# Mutating a minibinder against a spore coat protein U domain

The target is a spore coat protein U domain-containing protein from Erythrobacteraceae.

Target sequence: MRKRTLGLAAAASGAVLAAPIAAEPVAFDASLLATCSLIVSDGALAPNTDYTSLSSENSGGAAATVTVTALGSDPTLSFGAPTITSTNDVSGISPQIRYTSLDGASQAYTSAQSTSTSSDLADVYTVHAKAEDPGGFAAGDYSIVTVVTCSG

Starting binder sequence: QRRRRYPKGVRFSNKEDFEEYLEYKKERAEKFLEKTGESEERREEVLEAIEEGMYEIMYEYPENFDGDYWPDMYFEN

Modelled complex:
């Protein structure tokens, strides 16, 4: 059931079939098109000087970027709670992300899932990540991942 | 020339309107990425991603353009 009246094609309306010979259907249709697409460029983590921090903001690191293209409505992006994996034990480490966008969205460092409303057609997010270990990160491989999804 | 964000669901009237909006977004994105300190290489990658994504929308949903107008990528690649 539709409560809104929009000039968009989605459904056929009303045909009159009462007459046996000369009835022609008249239809009114609307179609709403919505899409959301993401192109991701990964960032890079780098350690600080005493190896207590791995961050895209440390010297040698790089932000990730998320390019959003969408049609139909302003999309909502969901950034999943960041996770960290490693060849070493990282079970006590809580990674965080922060981001800003071309259209003015801003999220301070958080370890939780977060959401952001993006611009239609095109928007760009710069995403930073960090993890901290006061005891220092041991040699090994480390990866911080957030899963970004969009819906229009 | 006025610069503006097109409203949701608005079809571009012709290729020039689309390209004007695309350039507007690329200009804003470049300034944003300069402000956030991104490398020249990353800035170029992002601008290319904007262009690719915008043309993909146009390719997948040609009804966003006037029926007499189609983007070059339907006819030249």
């Amino acid at each position: 059931m539709r409560k809104r009246t929009l000039g968009l094609a989605a459904a056929a309306s009303g045909a009159v079939l009462a007459a046996p010979i000369a009835a022609e259907p008249v239809a009114f249709d609307a179609s709403l098109l919505a899409t959301c697409s993401l192109i991701v460029s990964d960032g890079a983590l780098a350690p600080n000087t005493d190896y207590t921090s791995l961050s895209s903001e440390n010297s040698g690191g790089a932000a990730a970027t998320v390019t959003v293209t969408a049609l139909g409505s302003d999309p909502t992006l969901s950034f999943g709670a960041p996770t960290i994996t490693s060849t070493n034990d990282v079970s006590g480490i809580s990674p965080q992300i922060r981001y800003t966008s071309l259209d003015g969205a801003s999220q301070a460092y958080t370890s939780a899932q977060s959401t952001s409303t993006s611009s239609d057609l095109a928007d760009v997010y710069t995403v930073h990540a960090k993890a901290e270990d006061p005891g220092g990160f041991a040699a090994g491989d480390y990866s911080i991942v957030t899963v970004v999804t969009c819906s229009g | 020339q006025r610069r503006r964000r097109y409203p949701k669901g608005v079809r571009f009237s012709n290729k020039e309107d689309f390209e004007e909006y695309l350039e507007y977004k690329k200009e804003r994105a470049e300034k944003f990425l300069e402000k956030t300190g991104e490398s020249e290489e990353r800035r170029e990658e992002v601008l290319e991603a904007i262009e690719e994504g915008m043309y993909e929308i146009m390719y997948e949903y040609p009804e966003n353009f006037d029926g007499d107008y189609w983007p070059d990528m339907y006819f030249e690649n």

All structures and outcomes here are computed predictions, untested by experiment.

## 1. Mutant I50V

Problem: How does the I50V mutant bind compared with the starting design, our first reference?

Solution: It is predicted to bind about as well, so the reference stays. In the binder's second helix, I50 rests against target V124. Valine, one carbon smaller, only grazes V124 and nearby residues, a looser fit that seems tolerated.

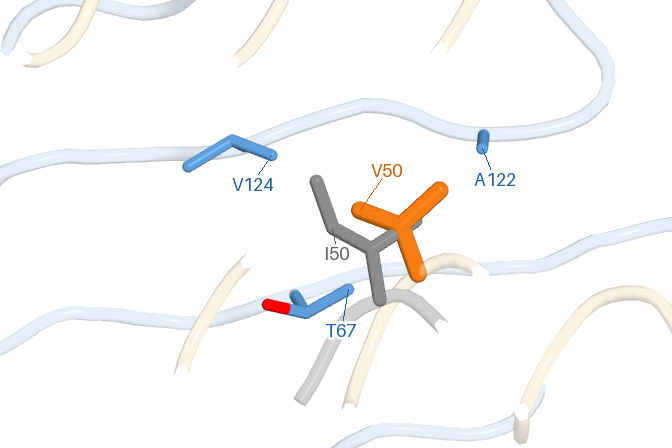
I50V near target T67, A122 and V124, with the old side chain gray, the new one orange and target residues blue. The close-ups each come from a single predicted structure, whose polar contacts are dashed; only those that persist from model to model count as bonds in the text.

## 2. Mutant I57L

Problem: Does I57L weaken or strengthen the binder's grip?

Solution: It strengthens the predicted grip, and this mutant becomes the reference. Both side chains reach from the second helix to target T69, A70 and L71, but binder F65 now also meets L71. Leucine branches farther from the backbone, which may suit the helix and this hydrophobic patch better.

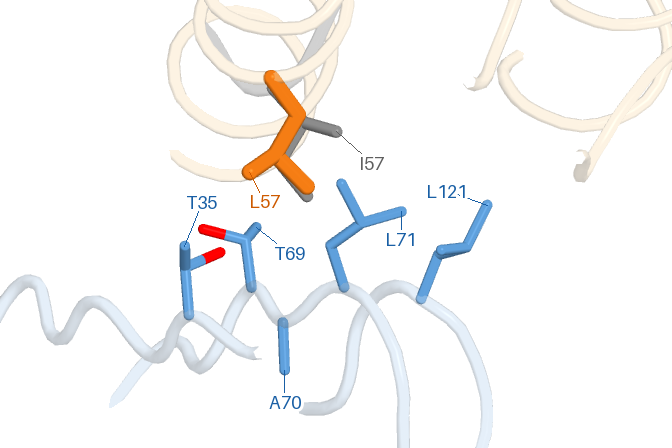
I57L beside target T69, A70 and L71.

## 3. Mutant Y21I, E38Y, Y61D

Problem: Is the mutant with Y21I, E38Y and Y61D worse at binding than the reference?

Solution: Yes, it is predicted to be far worse and is dropped. In the first helix, I21 only brushes target L121, where tyrosine packs. Loop residue Y38 gains contact with target A63 and T65, including a backbone hydrogen bond. Loop residue D61 gives up tyrosine's hold on target L33, T35 and L71, and the binder shifts. A short, charged side chain probably suits that largely hydrophobic patch poorly, though no mutation is isolated.

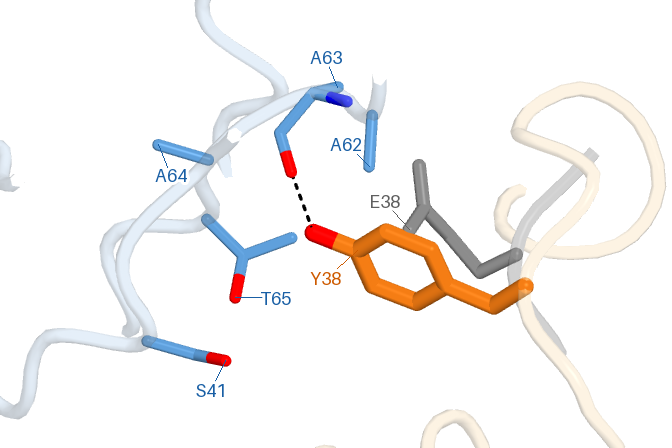
E38Y near target A63 and T65, with the old binder overlaid on the new pose.

## 4. Mutant R28K, T36E, E38L

Problem: How does binding compare with the reference after R28K, T36E and E38L?

Solution: It is predicted to be tighter, and all three mutations join I57L in the reference. In the first helix, K28 still lies against target L102 but loses arginine's hydrogen bond to its backbone and the salt bridge to target D103. E36, longer than threonine, keeps its packing on target T126 and adds hydrogen bonds to target T100 and T126. L38, like glutamate, only skims the target. The new bonds may outweigh the losses, but no single mutation can take the credit.

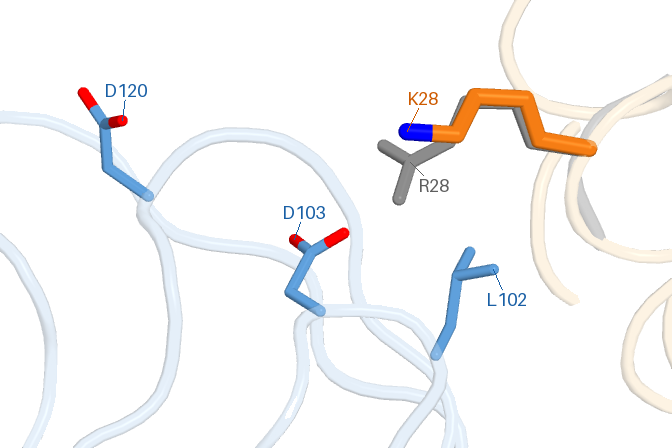
R28K beside target L102, D103 and D120.

## 5. Mutant E45F

Problem: Does E45F loosen or tighten the grip?

Solution: Neither, the predicted grip is essentially unchanged, and the reference stays. In the second helix, a hydrogen bond to target S41 gives way to ring packing against target I39 and S41, while binder E52 leaves I39. The gains and losses may cancel.

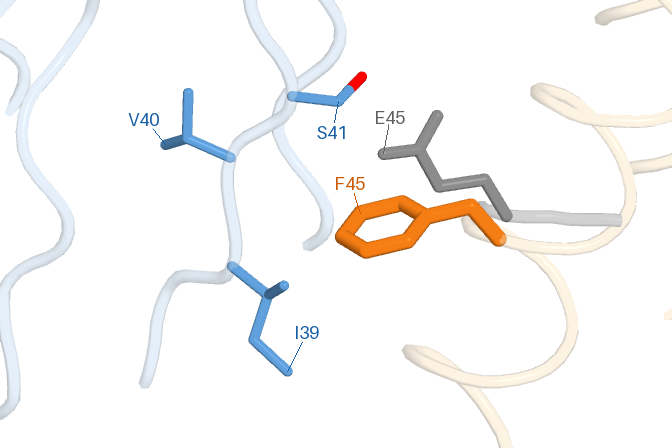
E45F beside target I39, V40 and S41.

## 6. Mutant N64H

Problem: Is the N64H mutant worse at binding than the reference?

Solution: No, it is computed to be equivalent, and N64 stays. Asparagine and histidine both lean on target L71 from this loop position, so the ring appears to add little.

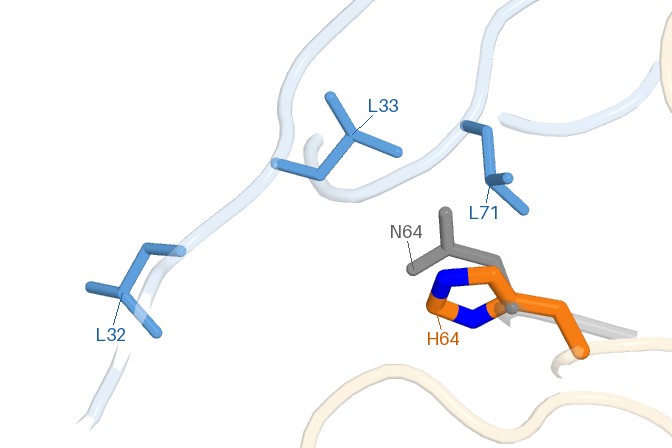
N64H near target L32, L33 and L71.

## 7. Mutant F65Y

Problem: How does the F65Y mutant bind compared with the reference?

Solution: It is predicted to bind more weakly, so F65 stays. This loop phenylalanine contacts target L71, whereas tyrosine finds no lasting partner. The binder shifts, gaining contacts around target D120 and L121, while its N64 also leaves target L71. The added hydroxyl may be hard to accommodate in a hydrophobic spot.

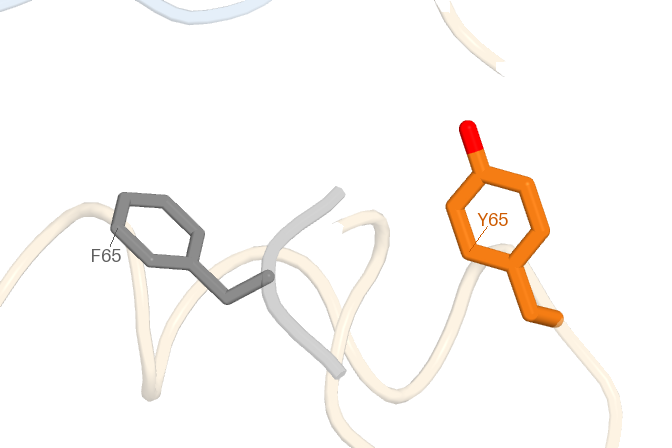
F65Y with the old binder overlaid on the new pose and no target residue close enough to draw.

## 8. Mutant F75V

Problem: Does F75V weaken or strengthen the grip?

Solution: Neither, the modelled grip is about the same, and F75 stays. Neither side chain makes sustained contact with the target from this loop, which probably explains the indifference.

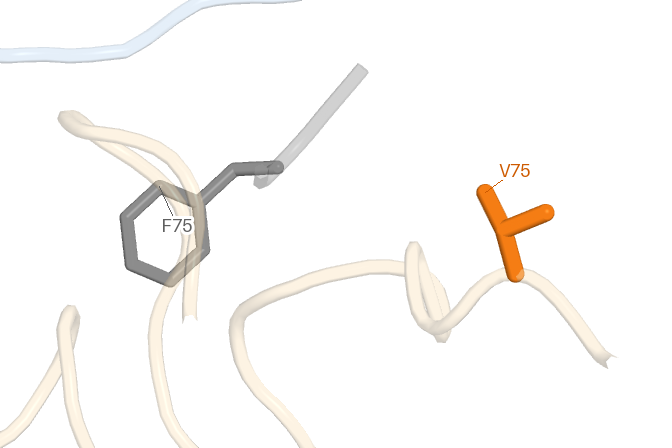
F75V with the old binder overlaid on the new pose and no target residue within drawing range.

## 9. Mutant K25H

Problem: Does the K25H mutant bind worse than the reference?

Solution: Yes, its predicted binding is worse, so K25 stays. From the first helix, lysine lies along target L102 and A122, hydrogen-bonds to the A122 backbone and forms a salt bridge with target D103. Histidine merely rests on target D120 and A122, and binder Y21 also loses its bond to the A122 backbone. Shorter and mostly uncharged, histidine seems unable to replace lysine in this acidic region.

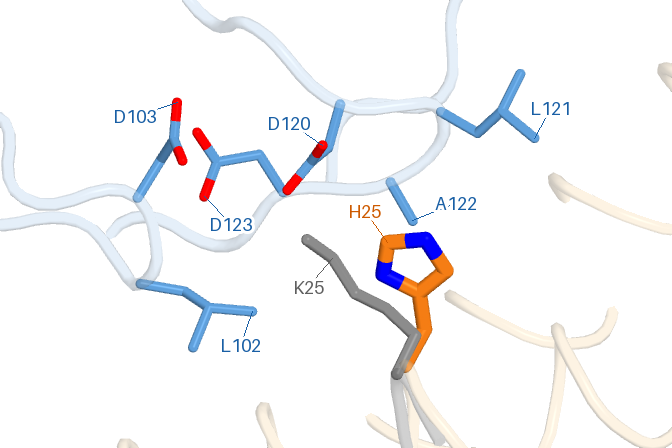
K25H among target L102, D103, D120 and A122.

## 10. Mutant L38Q

Problem: How does the L38Q mutant compare with the reference in binding?

Solution: It is expected to bind more weakly, so L38 stays. Both side chains only graze target A63, T65 and T126, so their own contacts do not explain the result. The effect may be indirect: among other changes, binder E36 loses its hydrogen bond to target T126, and binder R42 trades its bond to target S41 for packing.

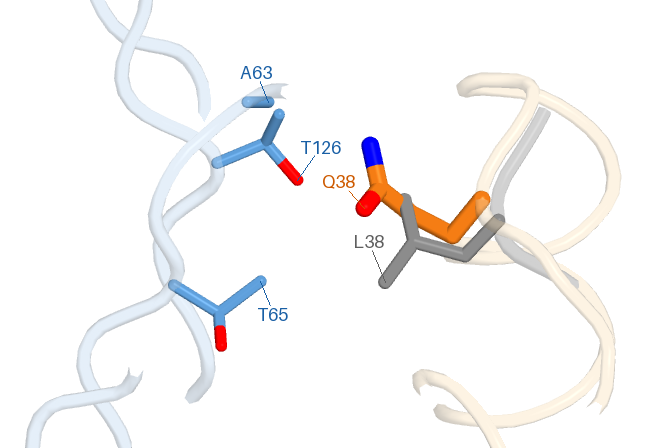
L38Q near target A63, T65 and T126.

## 11. Mutant F12L, F65Y, F75V

Problem: Do F12L, F65Y and F75V together weaken or strengthen the grip?

Solution: They weaken the predicted grip and are dropped. In the binder's loops, position 12 loses target L121, position 65 loses target L71, and position 75 remains unengaged. F65Y is unfavorable alone and F75V neutral, so whether F12L adds a cost is unclear.

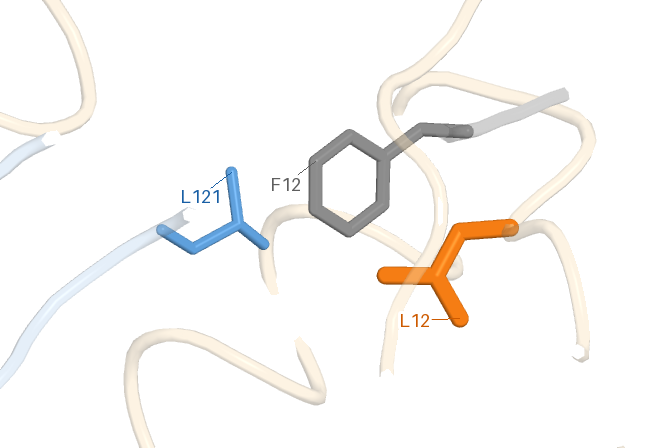
F12L near target L121.

## 12. Mutant N64Y

Problem: Is the N64Y mutant a worse binder than the reference?

Solution: No, it is predicted to be equivalent, and the reference stays. Tyrosine keeps the contact with target L71, as histidine does. Binder Y21 loses its hydrogen bond to the target A122 backbone without evident cost, suggesting that this bond is not decisive.

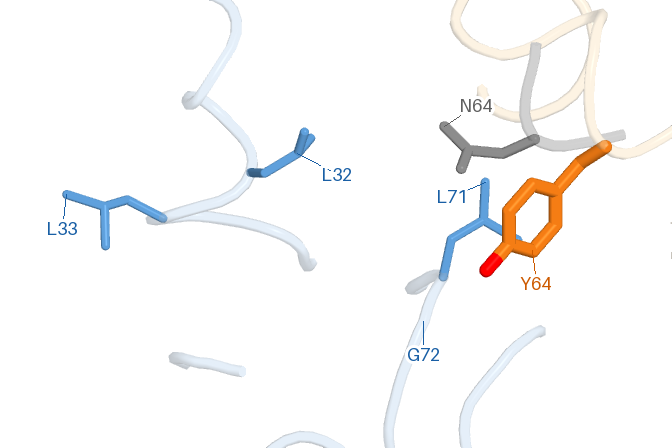
N64Y near target L32, L33, L71 and G72.

## 13. Mutant E45V

Problem: How does the E45V mutant bind relative to the reference?

Solution: It is modelled to bind much as the reference does, and E45 stays. Valine loses the hydrogen bond to target S41 and makes no stable contact in its place. Together with E45F, this suggests that position 45 contributes little.

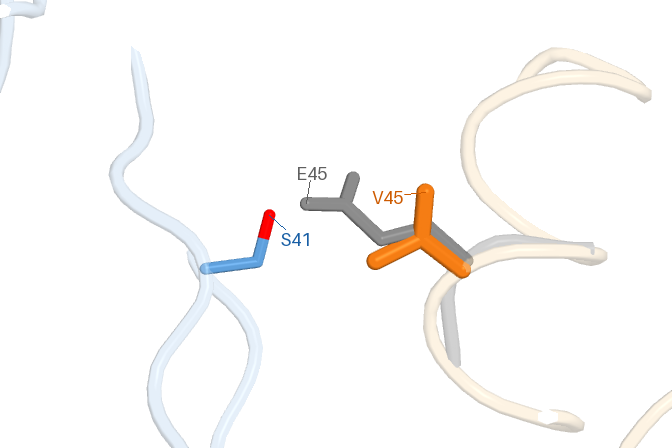
E45V near target S41.

## 14. Mutant K25M, E45Q, L57W

Problem: Do K25M, E45Q and L57W loosen or tighten the grip?

Solution: They loosen the predicted grip and are dropped. Uncharged M25 retains only packing against target A122, and Q45 scarcely reaches target S41. Bulky W57 adds target T35 and C36 and a hydrogen bond to target T69, but leaves target A70, while binder M54 loses T69. A cost from removing lysine would agree with K25H, though tryptophan may also contribute.

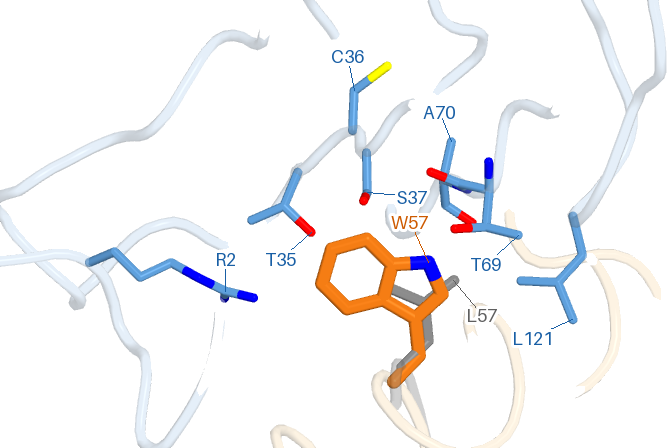
L57W near target T35, C36 and T69, with the old binder overlaid on the new pose.

## 15. Mutant Y21L, L38A, Y61F

Problem: Is binding worse than the reference with Y21L, L38A and Y61F?

Solution: Yes, it is predicted to be worse, and the reference stays. L21 still meets target L121 but has no hydroxyl for the target A122 backbone. A38 falls short of the target, and F61 keeps target L71 while losing L33 and T35. Binder K25 also loses its salt bridge to target D103. Any of these losses could contribute.

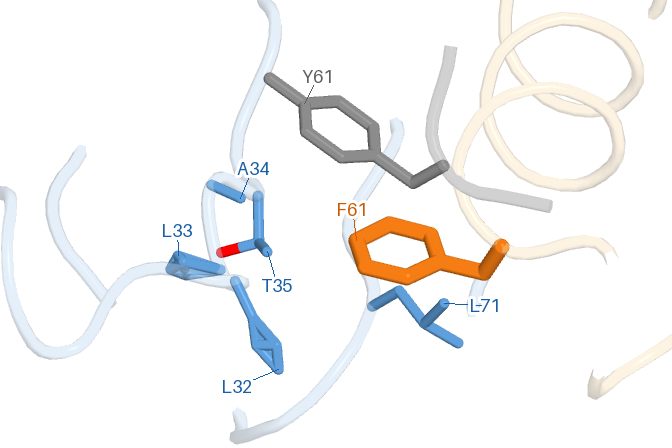
Y61F beside target L33, T35 and L71.

## 16. Mutant M54E

Problem: How does the M54E mutant bind compared with the reference?

Solution: It is predicted to bind far more weakly, so M54 stays. From the second helix, methionine spans target T69, L121 and A122, while glutamate keeps only T69. Placing a charge against this hydrophobic surface is probably costly, and a new salt bridge from binder K25 to target D120 does not compensate.

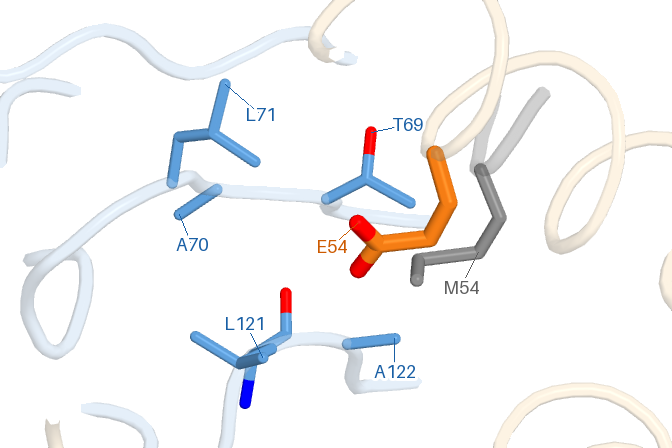
M54E among target T69, L121 and A122.

## What does this target want from a binder?

The best design carries R28K, T36E, E38L and I57L, and is predicted to bind far better than the start, with a confidently modelled interface.

Final binder sequence: QRRRRYPKGVRFSNKEDFEEYLEYKKEKAEKFLEKEGLSEERREEVLEAIEEGMYELMYEYPENFDGDYWPDMYFEN

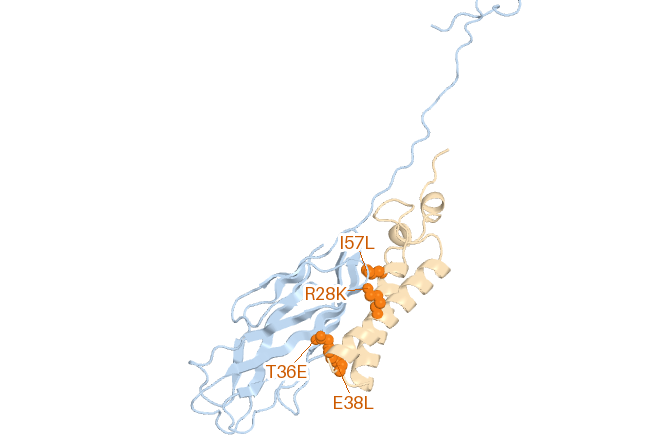
The final complex, with the target pale blue, the binder pale orange and the mutated side chains as orange spheres.

The predictions favor hydrophobic cover for target L71, L121 and A122, supplied by binder M54, L57 and F65. They also favor a long, positive lysine at binder position 25, facing target D103, and leucine over glutamine at 38. Binder Y21, Y61 and the hydrogen-bonding E36 look useful, though they are changed only in combinations. Binder F32 covers target L102 and V124 but is never varied.

Binder positions 45, 50, 64 and 75 tolerate the substitutions tried, without gain. The predictions disfavor histidine at 25, an added hydroxyl at 65 and, most sharply among single mutations, glutamate at 54.